The target is a restriction endonuclease from Actinomycetes, possibly just one domain of it. Its modelled binding site combines an extended N-terminal stretch, hydrophobic helix faces and several acidic side chains. The binder is a 125-residue nanobody.

Target sequence: MSGTHTVLYDPHGLIEAQLPLDRTPYEALVTAVLAWKDPHLETRDYEQIALQLTGHARAVAAGVQHHAAALPKNDGRGALAEVILREAARRLSAPPEGTARCAQNRARIVRALYTRLDRLTEALPADT

Starting nanobody: EVQLVESGGGLVQPGGSLRLSCAASRFTSIIPSMYWVRQAPGKGLEWVSEIKVKTGTTKYPDSVKGRFTISRDNAKNTLYLQMNSLRPEDTAVYYCAARVSLYTSSGIPLPKVYRGQGTLVTVSS

Modelled complex:
Amino acid sequence: MSGTHTVLYDPHGLIEAQLPLDRTPYEALVTAVLAWKDPHLETRDYEQIALQLTGHARAVAAGVQHHAAALPKNDGRGALAEVILREAARRLSAPPEGTARCAQNRARIVRALYTRLDRLTEALPADT
Amino acid sequence: EVQLVESGGGLVQPGGSLRLSCAASRFTSIIPSMYWVRQAPGKGLEWVSEIKVKTGTTKYPDSVKGRFTISRDNAKNTLYLQMNSLRPEDTAVYYCAARVSLYTSSGIPLPKVYRGQGTLVTVSS
């Protein structure tokens, strides 16, 4: 047996949840997952992918909620964001499954939330 | 498997400085981002710095901005945290963390976060 391992994997996302939002590594994952045609991964791989996408989706949703709250009450983008956030919360309430379908559904949620975040950040003029 | 080994913790007086190090090894892929996070006694985890490995761009929360500096020595694959003007509320176990893209057997990138065992920093008179 080699010596003591000095690194700890974060399987429940406790550290990741505290980190600044970083879309870059997840954009590649979302793209790859949504491009699947006939994937042949192990159940554990599907579970891990769905888990990572779920945690990330919640982080993006928090960003969407933050920016939407800063909009005037009568701004239609806020109403749309609320609808998308409510649907995302509903879909994410179930535990991730170890299937390609679950992983792809979670990737679609992330993509929808990215779109909302991008539209909300376009609402901030350069002088704000 | 990846390894992150923190060092440099210890006891320091308020207003003092410490430099933490984190040796990273056994990475088989590029590490996009590295971080320092901390956990004070009885408290939750709090990130305290980020560095983007490719660009060198850094980011800090307001609680440490201006007092802490993250840096990396690419040749030694070592991450540093310079902590100045330390306060009793900075007392915590400090963890080095990395976001790593590991690949499934079919080549799908899977982002994962790893941390080390931590090093204790105590700021007290």

All structures and binding outcomes here were computed, and none was measured. Numbering runs sequentially along each chain rather than following an antibody scheme. Mutations are always in the nanobody, and target residues are labelled as such. Each trial was built on the best design so far, the incumbent, and compared with it.

## Trial 1: R99F + I108K

In CDR3, R99 formed a salt bridge with target E16, while I108 grazed target L29, A32, W36 and I49. The pair made the nanobody far less sticky in the prediction. No reliable pose emerged, but losing a charge pair and putting lysine beside a greasy patch could both have hurt.

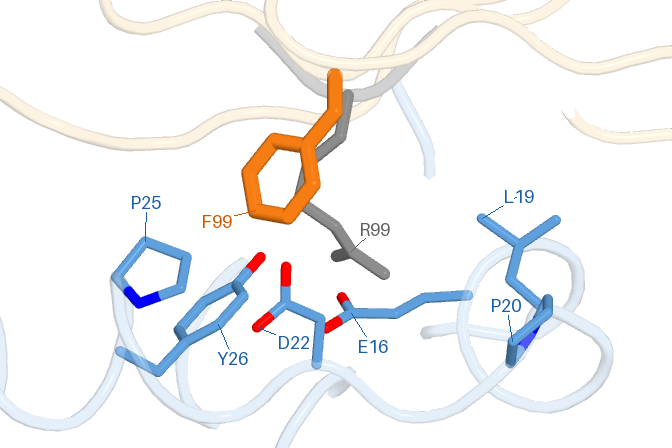
R99F near target E16 and D22, with the old side chain gray, the new one orange and target residues blue. Here and below, any dashes link polar atoms that lie close in one sampled model; the text counts only contacts that most of the models share.

## Trial 2: Y35F + R99S

Y35 in CDR1 rested against target L19 and P20, and R99 paired with target E16. These mutations were predicted to weaken binding. The pose was too uncertain to read, though removal of the arginine's charge was again a suspect.

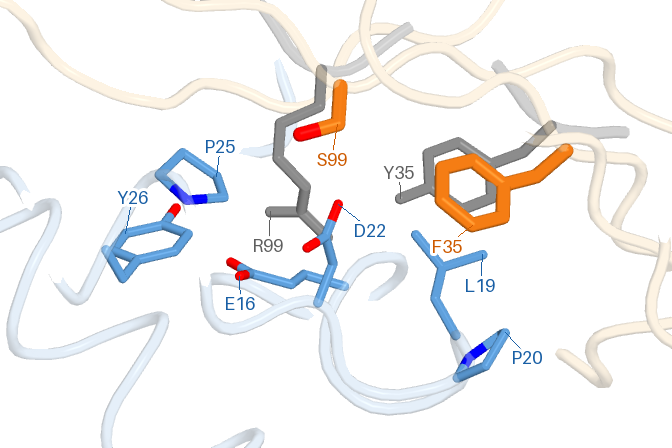
Y35F and R99S near target E16, L19, P20 and D22.

## Trial 3: L110D + V113Y

In CDR3, L110 lay against target Q48, I49 and Q52. V113 touched target I15 and E16 and shared a backbone hydrogen bond with target D10. Engineered into the incumbent, the pair loosened predicted binding. There was no trustworthy pose, but burying a carboxylate or crowding the backbone pairing would be plausible costs.

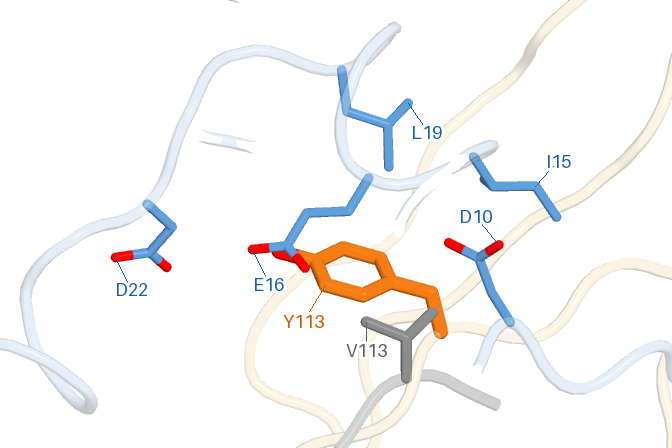
V113Y near target D10, I15 and E16.

## Trial 4: Y35F + K59H

Y35 contacted target L19 and P20, and K59 in CDR2 just reached that proline. The modelled nanobody was about as sticky as before, so the start remained the incumbent. F35 kept both contacts, while H59 made no lasting one. The tyrosine hydroxyl looked dispensable, which points toward R99S as the problem in trial 2.

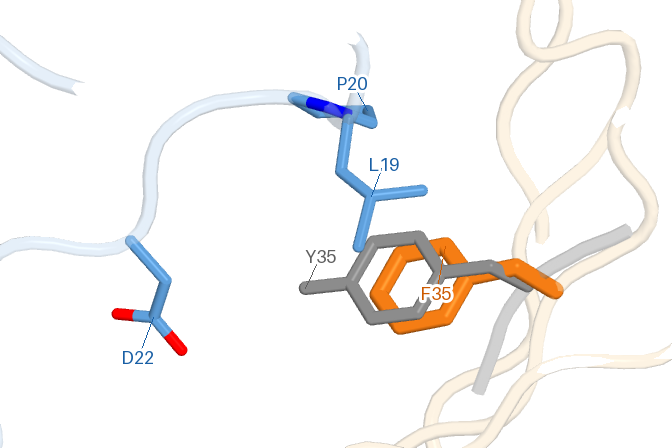
Y35F beside target L19, P20 and D22.

## Trial 5: T104L + I108T

T104 in CDR3 brushed target D45, and I108 skimmed the patch around target W36. The pair was predicted to strengthen binding and became the incumbent. L104 settled against target D45 and I49, while T108 kept the same light contacts. Extra hydrophobic burial by leucine is a likely explanation, although neither mutation was tested alone.

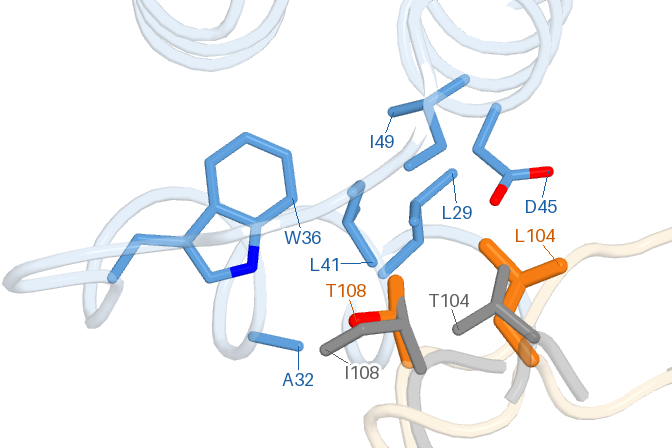
T104L and I108T near target W36, D45 and I49.

## Trial 6: P109K

P109 in CDR3 sat against target A28 and L29. Lysine roughly preserved computed binding and was not kept. K109 only grazed target L29; elsewhere, nanobody Q117 gained contact with target T6 and nanobody V113 lost target E16. The proline's packing appeared unnecessary.

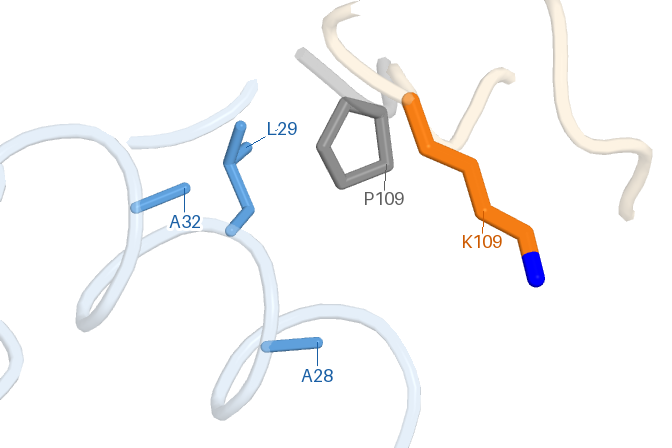
P109K beside target A28, L29 and A32.

## Trial 7: R99K + L104S

In the incumbent, R99 bridged to both target E16 and D22, and L104 leaned on target D45 and I49. The mutant was predicted to be much less sticky. K99 kept only the bridge to target D22, S104 had no stable contact, and nanobody L110 lost target Q48 and Q52. Lysine may not replace arginine's broad guanidinium group, but the lost leucine could matter as much.

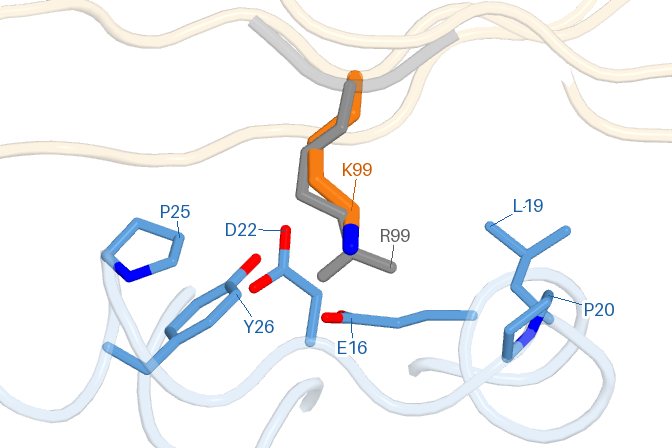
R99K near target E16 and D22.

## Trial 8: P32T + R99W

P32 in CDR1 had no consistent contact, whereas R99 paired with target E16 and D22. The combination was predicted to weaken binding. T32 stayed unengaged, and W99 lay against target E16, L19, P25 and Y26. Aromatic packing probably failed to repay the lost salt bridges, though an effect of P32T on loop shape cannot be excluded.

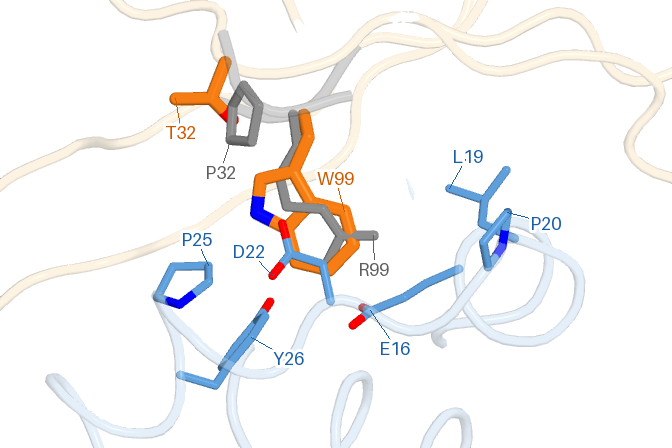
P32T and R99W, with target E16, L19, P25 and Y26.

## Trial 9: S101R + L110V

S101 in CDR3 lightly touched target P25, and L110 covered target Q48, I49 and Q52. Together the mutations left modelled binding about level and were dropped. R101 still only brushed target P25, and V110 made faint contact with target L29, I49 and Q52. New contacts from framework V5 and Q117 to target H5 may have offset the thinner packing.

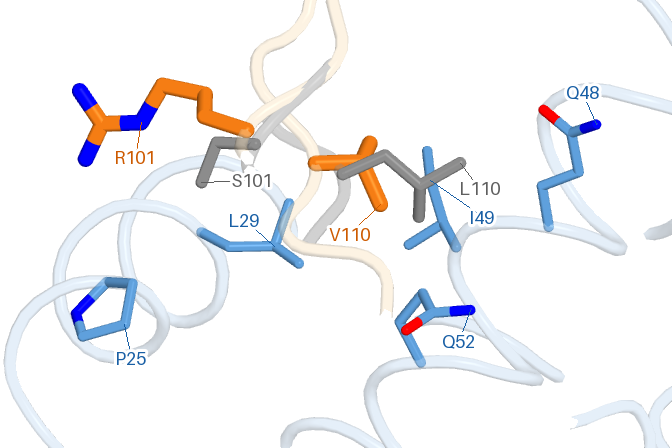
S101R and L110V near target P25, I49 and Q52.

## Trial 10: L110I

This swapped the leucine against target Q48, I49 and Q52 for its isomer. Predicted stickiness hardly changed, and leucine stayed. I110 retained only target I49, while nanobody V2 and V113 gained target V7 and I15, respectively. The position seemed tolerant of different aliphatic shapes.

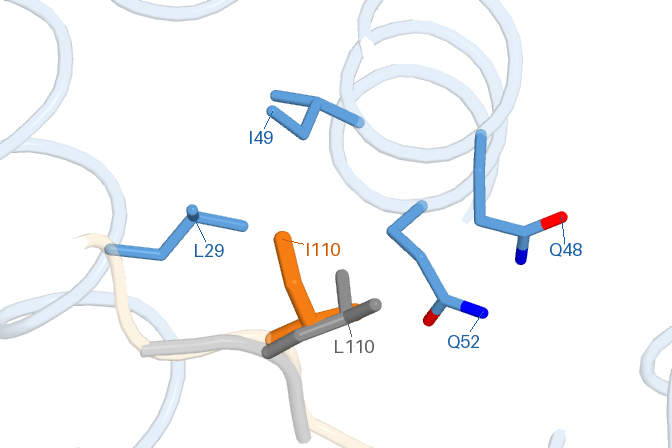
L110I beside target Q48, I49 and Q52.

## Trial 11: A97D

A97, at the base of CDR3, just reached target I15. Aspartate was predicted to leave binding essentially unchanged and was not adopted. D97 had no persistent target contact. Nanobody L45 and V113 lost some packing, perhaps balanced by a new backbone hydrogen bond from nanobody P111 to target Q52.

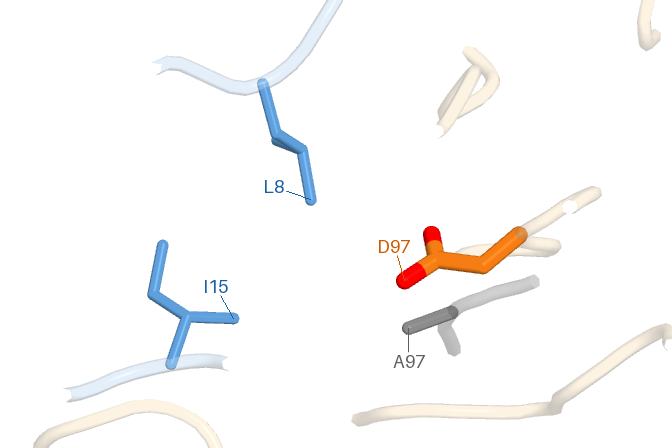
A97D near target L8 and I15.

## Trial 12: Y35H

Y35 still rested on target L19 and P20. Placed in the incumbent, histidine tightened predicted binding and was carried forward. H35 touched only target L19, but nanobody R99 gained packing against target L19 and D22 and a hydrogen bond to the backbone of target P20. The smaller, polar ring may have let the arginine settle in a way that tyrosine and phenylalanine did not.

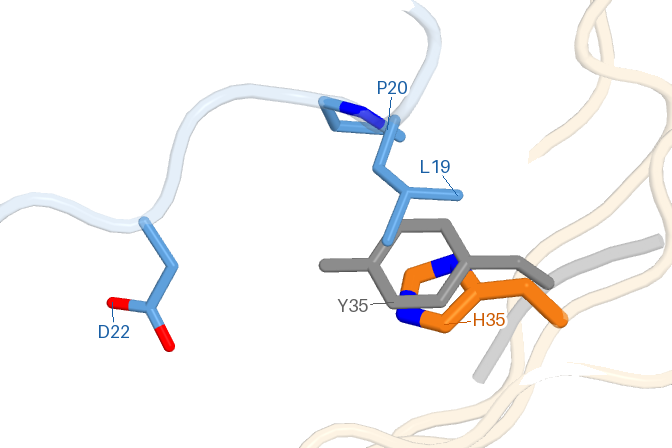
Y35H beside target L19, P20 and D22.

## Trial 13: S105D + P109Y

S105 in CDR3 had no regular partner, and P109 contacted target A28 and L29. The pair made the modelled nanobody stickier and became the incumbent. D105 brushed target H40 and L41, and Y109 grazed target L29. Meanwhile, nanobody S106 met target P39 and hydrogen-bonded to the backbone of target H40, and nanobody K52 gained a salt bridge to target D22. The benefit may have come indirectly from loop repositioning, and cannot be assigned to either mutation.

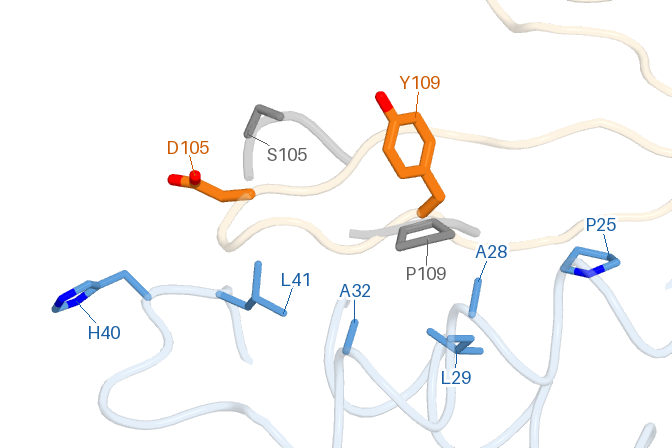
S105D and P109Y near target L29, H40 and L41.

## Trial 14: H35F + P111W

H35 touched target L19, while P111 in CDR3 nestled against target P25, Y26 and L29. The pair was predicted to weaken binding sharply. F35 reached target L19 and P20, but nanobody R99 lost its packing and backbone hydrogen bond with those residues. W111 exchanged target Y26 for Q52. Both an unsettled arginine and a bulky indole in the proline's place could have contributed.

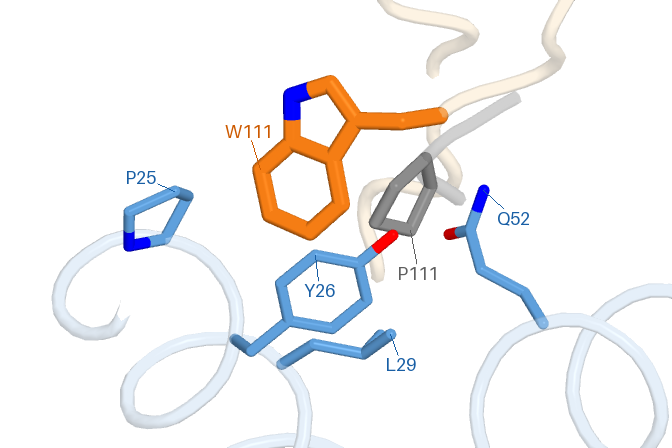
P111W among target P25, Y26, L29 and Q52.

## Trial 15: D105E

D105 made light contact with target H40 and L41. Lengthening it by a methylene loosened computed binding. E105 found no steady partner, and nanobody K52, L104 and S106 lost target D22, D45 and P39, respectively. Since the charge was unchanged, side-chain geometry probably mattered here.

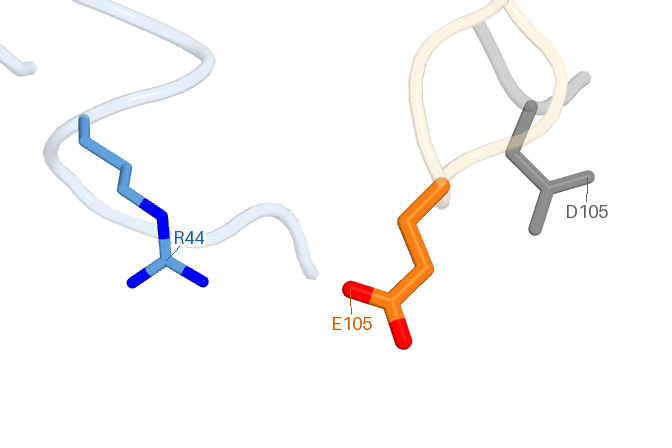
D105E near target R44, with the old binder superimposed on the new pose.

## Trial 16: Y114I

Y114 in CDR3 lay across target V7 and Y9. Isoleucine was predicted to make the nanobody less sticky. I114 held only target Y9, and more distant contacts disappeared, including the bridge from nanobody K52 to target D22. The broad ring likely helped anchor the target's N-terminal stretch.

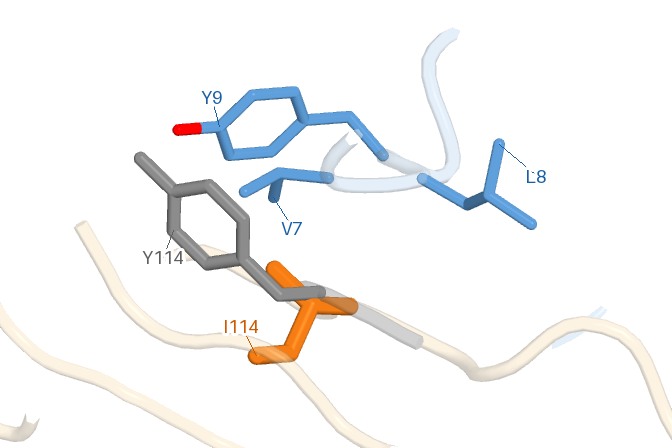
Y114I beside target V7, L8 and Y9.

## The best design and what the target wants

The winner of trial 13 was best overall. It carried Y35H + T104L + S105D + I108T + P109Y and was predicted to bind far better than the start, with a confidently modelled interface.

Final nanobody: EVQLVESGGGLVQPGGSLRLSCAASRFTSIIPSMHWVRQAPGKGLEWVSEIKVKTGTTKYPDSVKGRFTISRDNAKNTLYLQMNSLRPEDTAVYYCAARVSLYLDSGTYLPKVYRGQGTLVTVSS

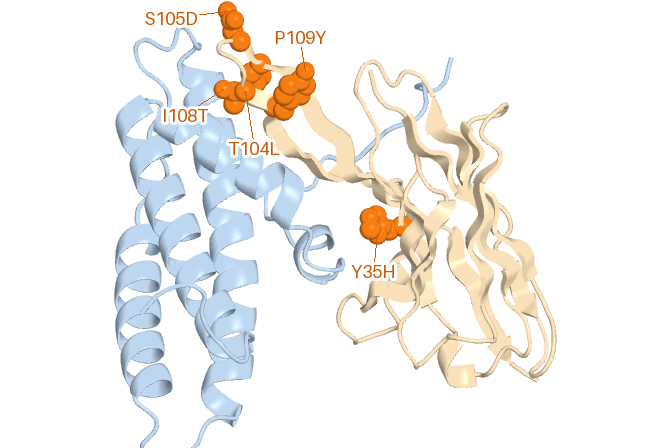
The final complex, with the target pale blue, the nanobody pale orange and side chains that differ from the start as orange spheres.

The predictions favored an interface led by CDR3 and supported by the framework. Nanobody V113 and R115 paired backbone to backbone with target D10 and L8, and tyrosine did better than isoleucine between them at 114. Framework V37, L45 and W47, never varied, covered the patch around target I15 and L19. Arginine was preferred at 99, facing target E16 and D22, ideally with histidine nearby at 35.

Along the helices, the favored designs had leucine at 104, an aliphatic residue at 110 and proline at 111. Aspartate beat glutamate at 105, T108 hydrogen-bonded to target W36 in the final model, and position 109 appeared permissive. The predictions argued against replacing R99, putting charge at 108 or 110, shrinking 104 to serine, or adding large aromatics at 111 or 113, although each of those warnings rests on paired mutations.